Side-chain swaps in a nanobody against a colicin-like immunity protein

The surface covered by this nanobody consisted of a short acidic loop and the helices on either side of it, on the self-protective colicin-like immunity protein from Lachnospiraceae. Every structure and binding outcome described here was computed, not measured.

Target sequence: MYYDELVQLIEKVLNGDFEKKVLEQYMEETFDFEKIYDSDDELLTDVFFTLKHYLSGEEEVNKKEWLYLKKCLLGRCGYSMEEKMRVITE

Starting nanobody: EVQLVESGGGVVQPGGSLRLSCAASGFTLSRYDMYWYRQAAGIERELIATIMAGGYTYYVDSVKGRFTISRDNSENTMYLQMNSLRAEDTGLYYCARFNPSGGSPLYWGQGTLVTVSS

Residues are numbered sequentially along each chain, not by an antibody scheme. The target's loop ran from G16 to E19. The binder's F98 lay along it, while Y35, Y37 and L47 gathered around target E19. Binder T50, M52, Y56 and Y58 covered the following helix, and binder D33 formed a salt bridge with target K12 on the preceding one. Each mutant was compared with the parent, meaning the best design up to that point.

With Y35->K in CDR1, the nanobody was predicted to bind far worse. The tyrosine had rested against target E19. Lysine might seem a natural partner for glutamate, but the mutant could not be placed reliably on the target, suggesting that a flexible charged chain was no substitute for the ring.

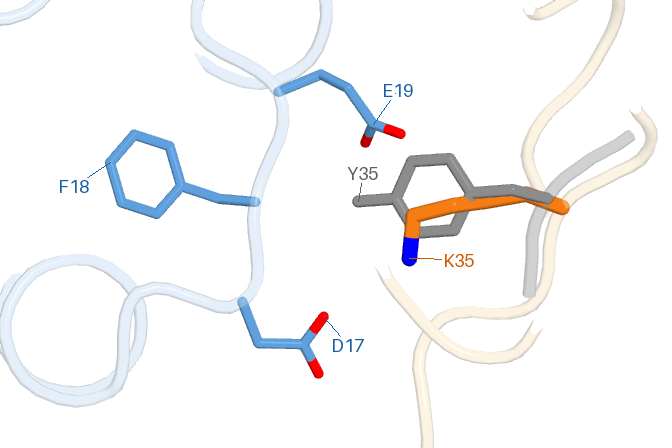
Y35->K near target D17, F18 and E19, with the old side chain gray, the new one orange and target residues blue. Throughout, dashed lines are the polar contacts of just the one model drawn; the text follows the consensus of the predictions, so the two can differ.

Y56->T in CDR2 made for a much looser binder in the prediction. Y56 had hydrogen-bonded to target Q25 and E29 and lain against Y26 and E29. With threonine, no convincing complex emerged. It kept a hydroxyl, but probably had too little reach to do either job.

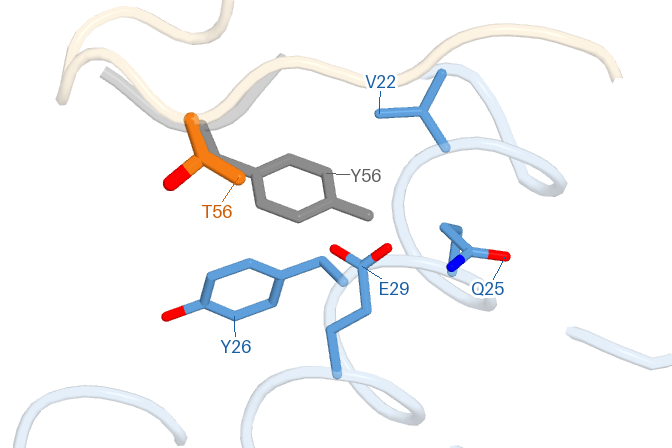
Y56->T beside target V22, Q25, Y26 and E29.

Modelling suggested that Y35->P severely hindered recognition. The ring that met target E19 was gone, and the binder's position became uncertain. Proline also removes a backbone hydrogen-bond donor, which may have disturbed the strand.

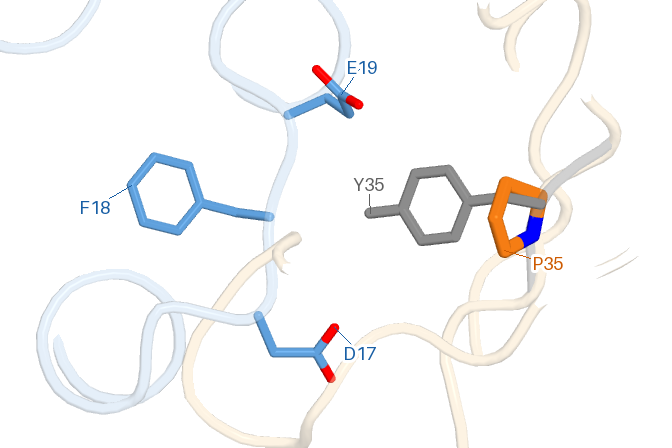
Y35->P laid onto the parent's pose, with target D17, F18 and E19.

Swapping in Y56->G left a far weaker predicted binder, with no dependable binding geometry. Glycine has no side chain, so the tyrosine's hydrogen bonds and its packing against the target helix were presumably lost together.

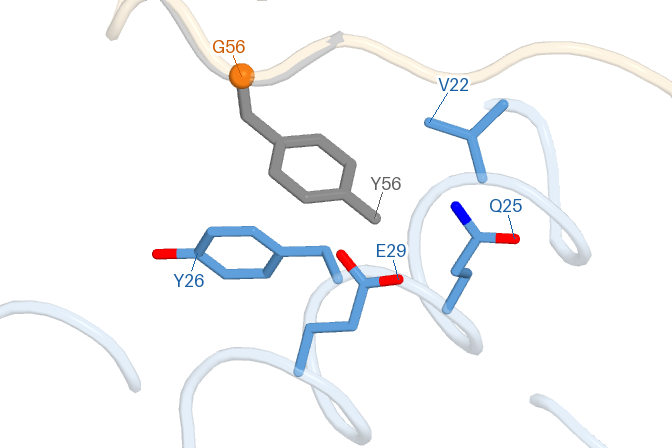
Y56->G superimposed on the parent's pose, beside target V22, Q25, Y26 and E29.

With M34->L in CDR1, computed binding stayed about the same. Neither methionine nor leucine made lasting contact with the target. This position usually faces the nanobody's core, where one hydrophobic residue can often replace another. The swap was not kept.

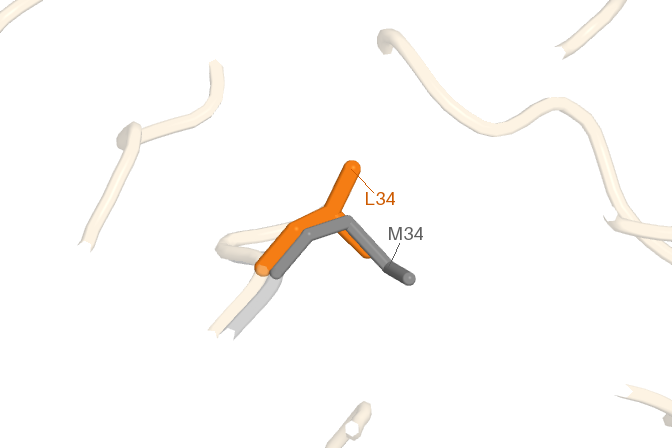
M34->L, with no target residue close enough to be drawn.

Y58->P in CDR2 was expected to loosen binding greatly. Y58 had leaned on target V22 and Q25, and the mutant found no clear placement. Losing that cover for the hydrophobic valine was a likely cause, perhaps compounded by proline's constraint on the backbone.

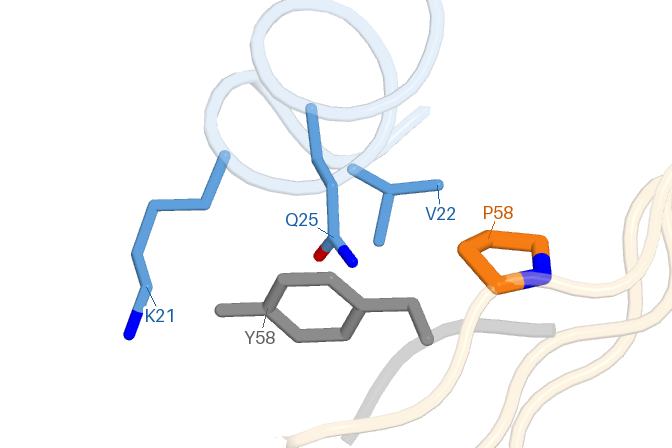
Y58->P facing target K21, V22 and Q25.

The model indicated that N99->H in CDR3 had little effect on recognition. Asparagine had grazed target N15, and histidine grazed D17 instead. Elsewhere, binder Y56 traded its hydrogen bond to target Q25 for bonds to the backbone of Q25 and Y26. The rearrangement brought no evident advantage, and the parent stayed.

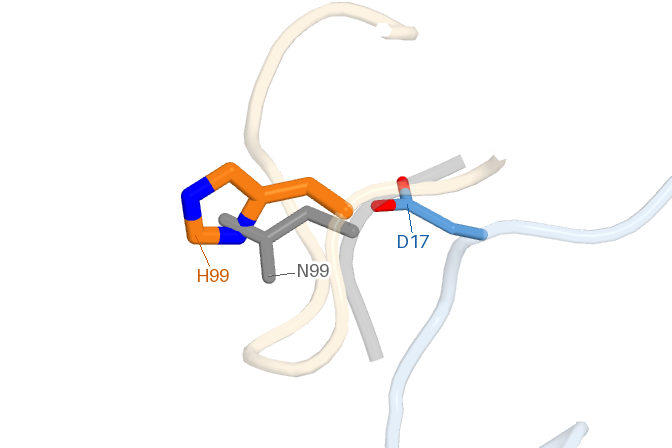
N99->H next to target D17.

After the swap Y35->G, predicted binding was far weaker and no reliable complex formed. Nothing remained at this position to lie against target E19. Since lysine, proline and glycine all fared badly, the simplest inference was that the tyrosine itself mattered.

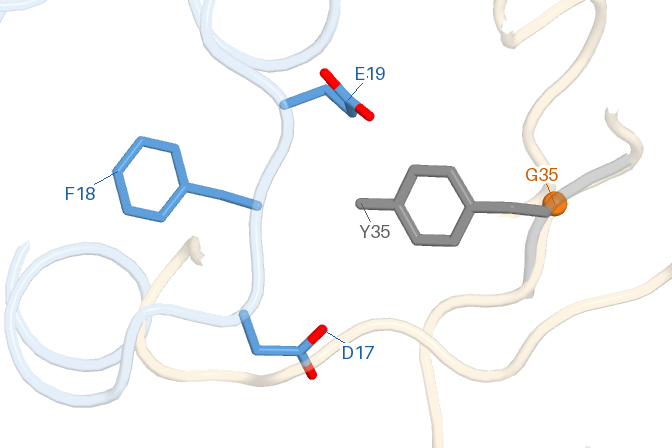
Y35->G overlaid on the parent's pose, with target D17, F18 and E19.

With F98->P in CDR3, the nanobody was predicted to bind worse, though the drop was smaller than for the tyrosine swaps. F98 had spread across target D17, F18 and E19, and the mutant's placement was uncertain. Proline's small ring probably could not cover the same stretch of loop.

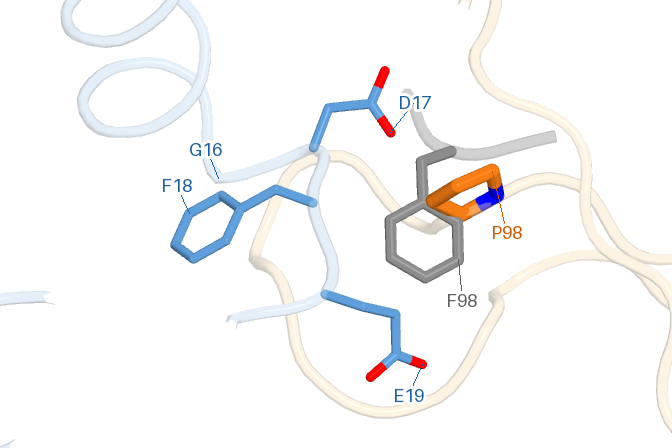
F98->P alongside target G16, D17, F18 and E19.

P100->S in CDR3 gave a tighter binder in the model. Serine only brushed target N15, as proline had, so the contacts did not explain the gain. Releasing proline's backbone restriction may have let CDR3 settle more comfortably. This mutant became the parent.

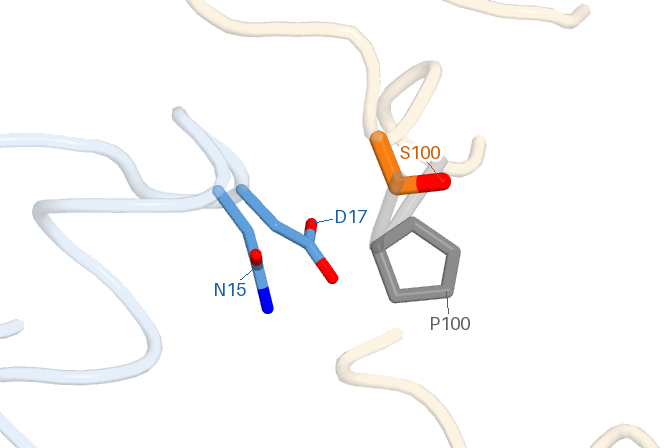
P100->S near target N15 and D17.

The prediction for Y56->V was badly impaired recognition. In the new parent, Y56 sat against target Y26 and E29 and hydrogen-bonded to E29, whereas valine yielded no trustworthy arrangement. Together with threonine and glycine, it suggested that small residues, polar or hydrophobic, could not span this gap.

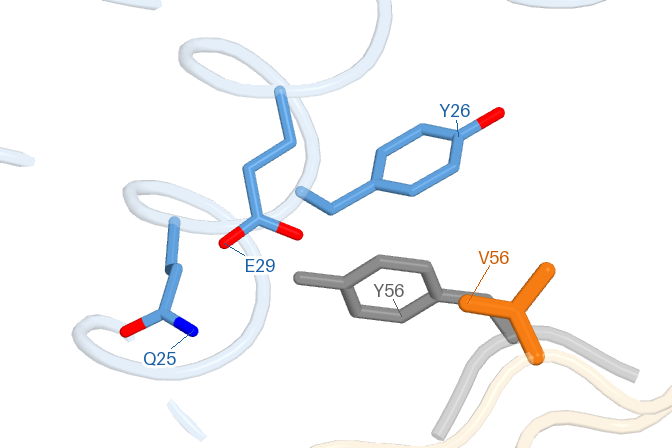
Y56->V laid onto the parent's pose, with target Q25, Y26 and E29.

Swapping in M52->D in CDR2 produced a much weaker computed binder. Methionine had nestled against target K12 and Y26, and aspartate left the complex poorly defined. Despite the nearby lysine, a short charged group was probably costly to bury, especially against a generally acidic surface.

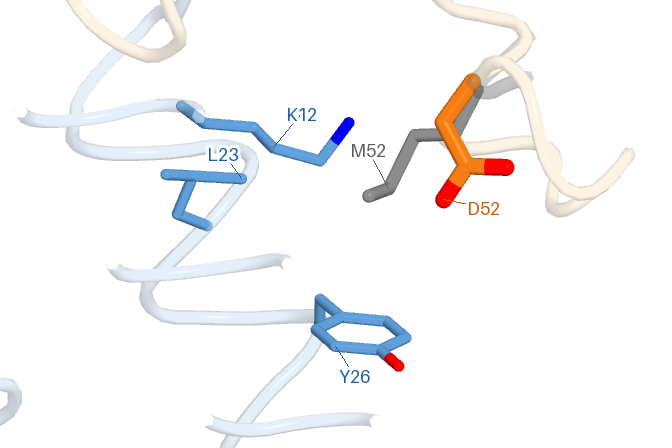
M52->D superimposed on the parent's pose, among target K12, L23 and Y26.

With P105->R in CDR3, predicted binding improved. Neither residue touched the target consistently, but other contacts shifted. Binder S100 gained a hydrogen bond to target D17 and binder S104 gained one to the backbone of target G16, while F98 lost its packing against target E19. The benefit therefore seemed indirect, arising from a reshaped CDR3 or from longer-range attraction to the acidic target. The swap joined P100->S in the parent.

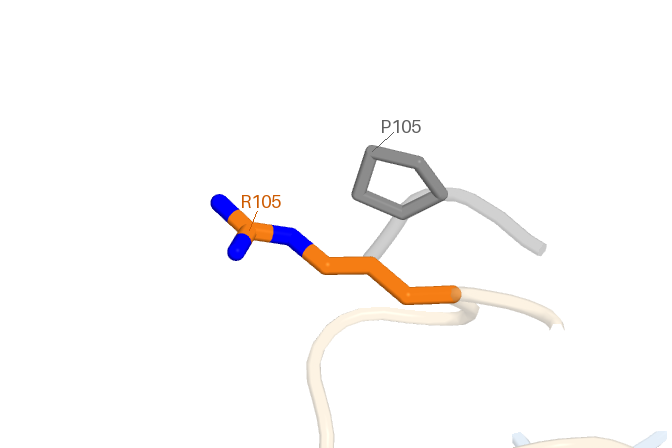
P105->R, with no target residue near enough to be shown.

Y58->N was computed to make the nanobody a far looser binder. The parent's Y58 stretched over target K21, V22 and Q25, and the mutant had no well-defined position. Asparagine is easier on the backbone than proline, so their similar outcomes pointed to the missing aromatic surface.

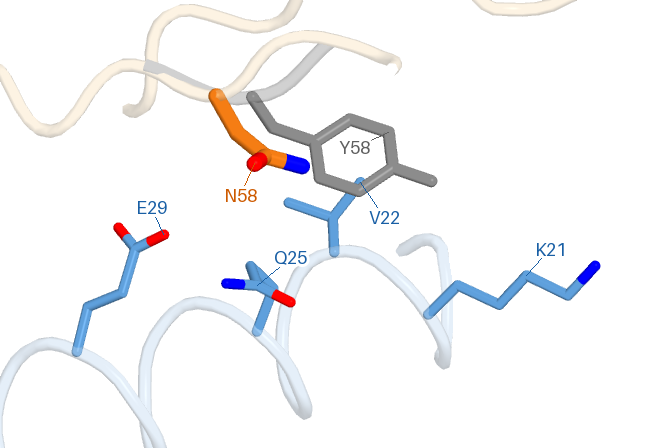
Y58->N opposite target K21, V22, Q25 and E29.

Modelling suggested that G54->N in CDR2 enhanced recognition. Glycine had made no persistent contact, whereas asparagine hydrogen-bonded to target Y26. Its amide plausibly helped by adding a polar partner for a tyrosine that the binder already packed against. The swap was carried forward into the parent.

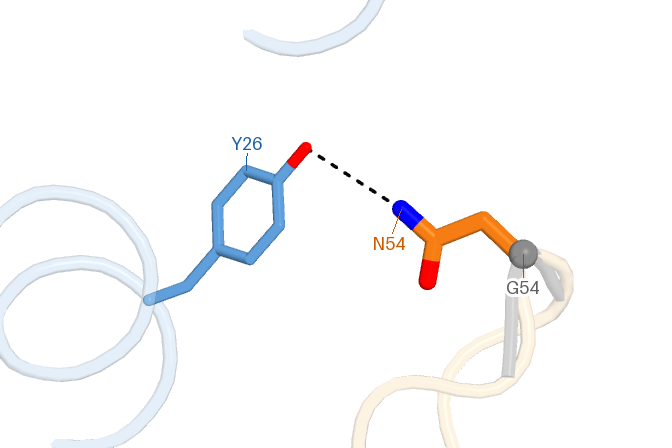
G54->N beside target Y26.

With L106->Y swapped into CDR3, the nanobody was predicted to bind much like its parent. Leucine had no regular contact with the target, while tyrosine hydrogen-bonded to E19. Binder R105 also gained a salt bridge with target E19 and a hydrogen bond to the backbone of F18, and binder M52 met target L23. However, the bond from binder S104 to target G16 disappeared. The added contacts did not amount to a better design, and the swap was left out.

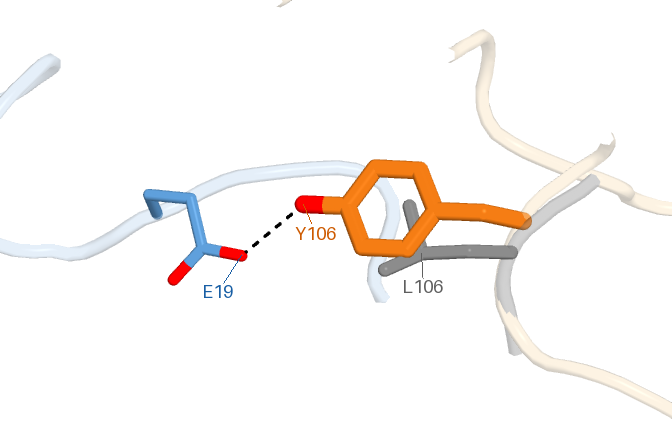
L106->Y next to target E19.

The best design overall carried G54->N/P100->S/P105->R. It was predicted to bind far better than the starting nanobody, although confidence in its modelled interface was only moderate.

Final nanobody: EVQLVESGGGVVQPGGSLRLSCAASGFTLSRYDMYWYRQAAGIERELIATIMANGYTYYVDSVKGRFTISRDNSENTMYLQMNSLRAEDTGLYYCARFNSSGGSRLYWGQGTLVTVSS

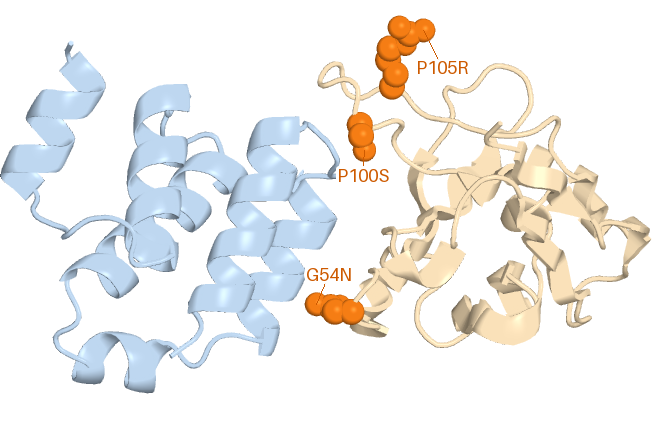
The whole final complex, with the target pale blue, the binder pale orange and the side chains that differ from the start as orange spheres.

Against this target, the predictions favored an aromatic core to the interface. Binder Y35 lay against target E19, Y56 combined packing and hydrogen bonds around target Q25, Y26 and E29, Y58 covered target K21, V22 and Q25, and F98 rested on target D17 and F18. Methionine at binder position 52 suited target Y26 far better than aspartate. Binder D33 kept its salt bridge to target K12, Y37 and L47 stayed on target E19, and T50 stayed on target V22, but none of these was varied.

Around that core, the predictions favored asparagine at 54 to bond with target Y26, and serine at 100 and arginine at 105 in place of prolines, with CDR3 hydrogen-bonding to the target's loop. The swaps tried at 34, 99 and 106 made little difference. The changes to avoid were those that replaced the core's large packing side chains with small residues, charged residues or proline, even where an opposite charge lay close by.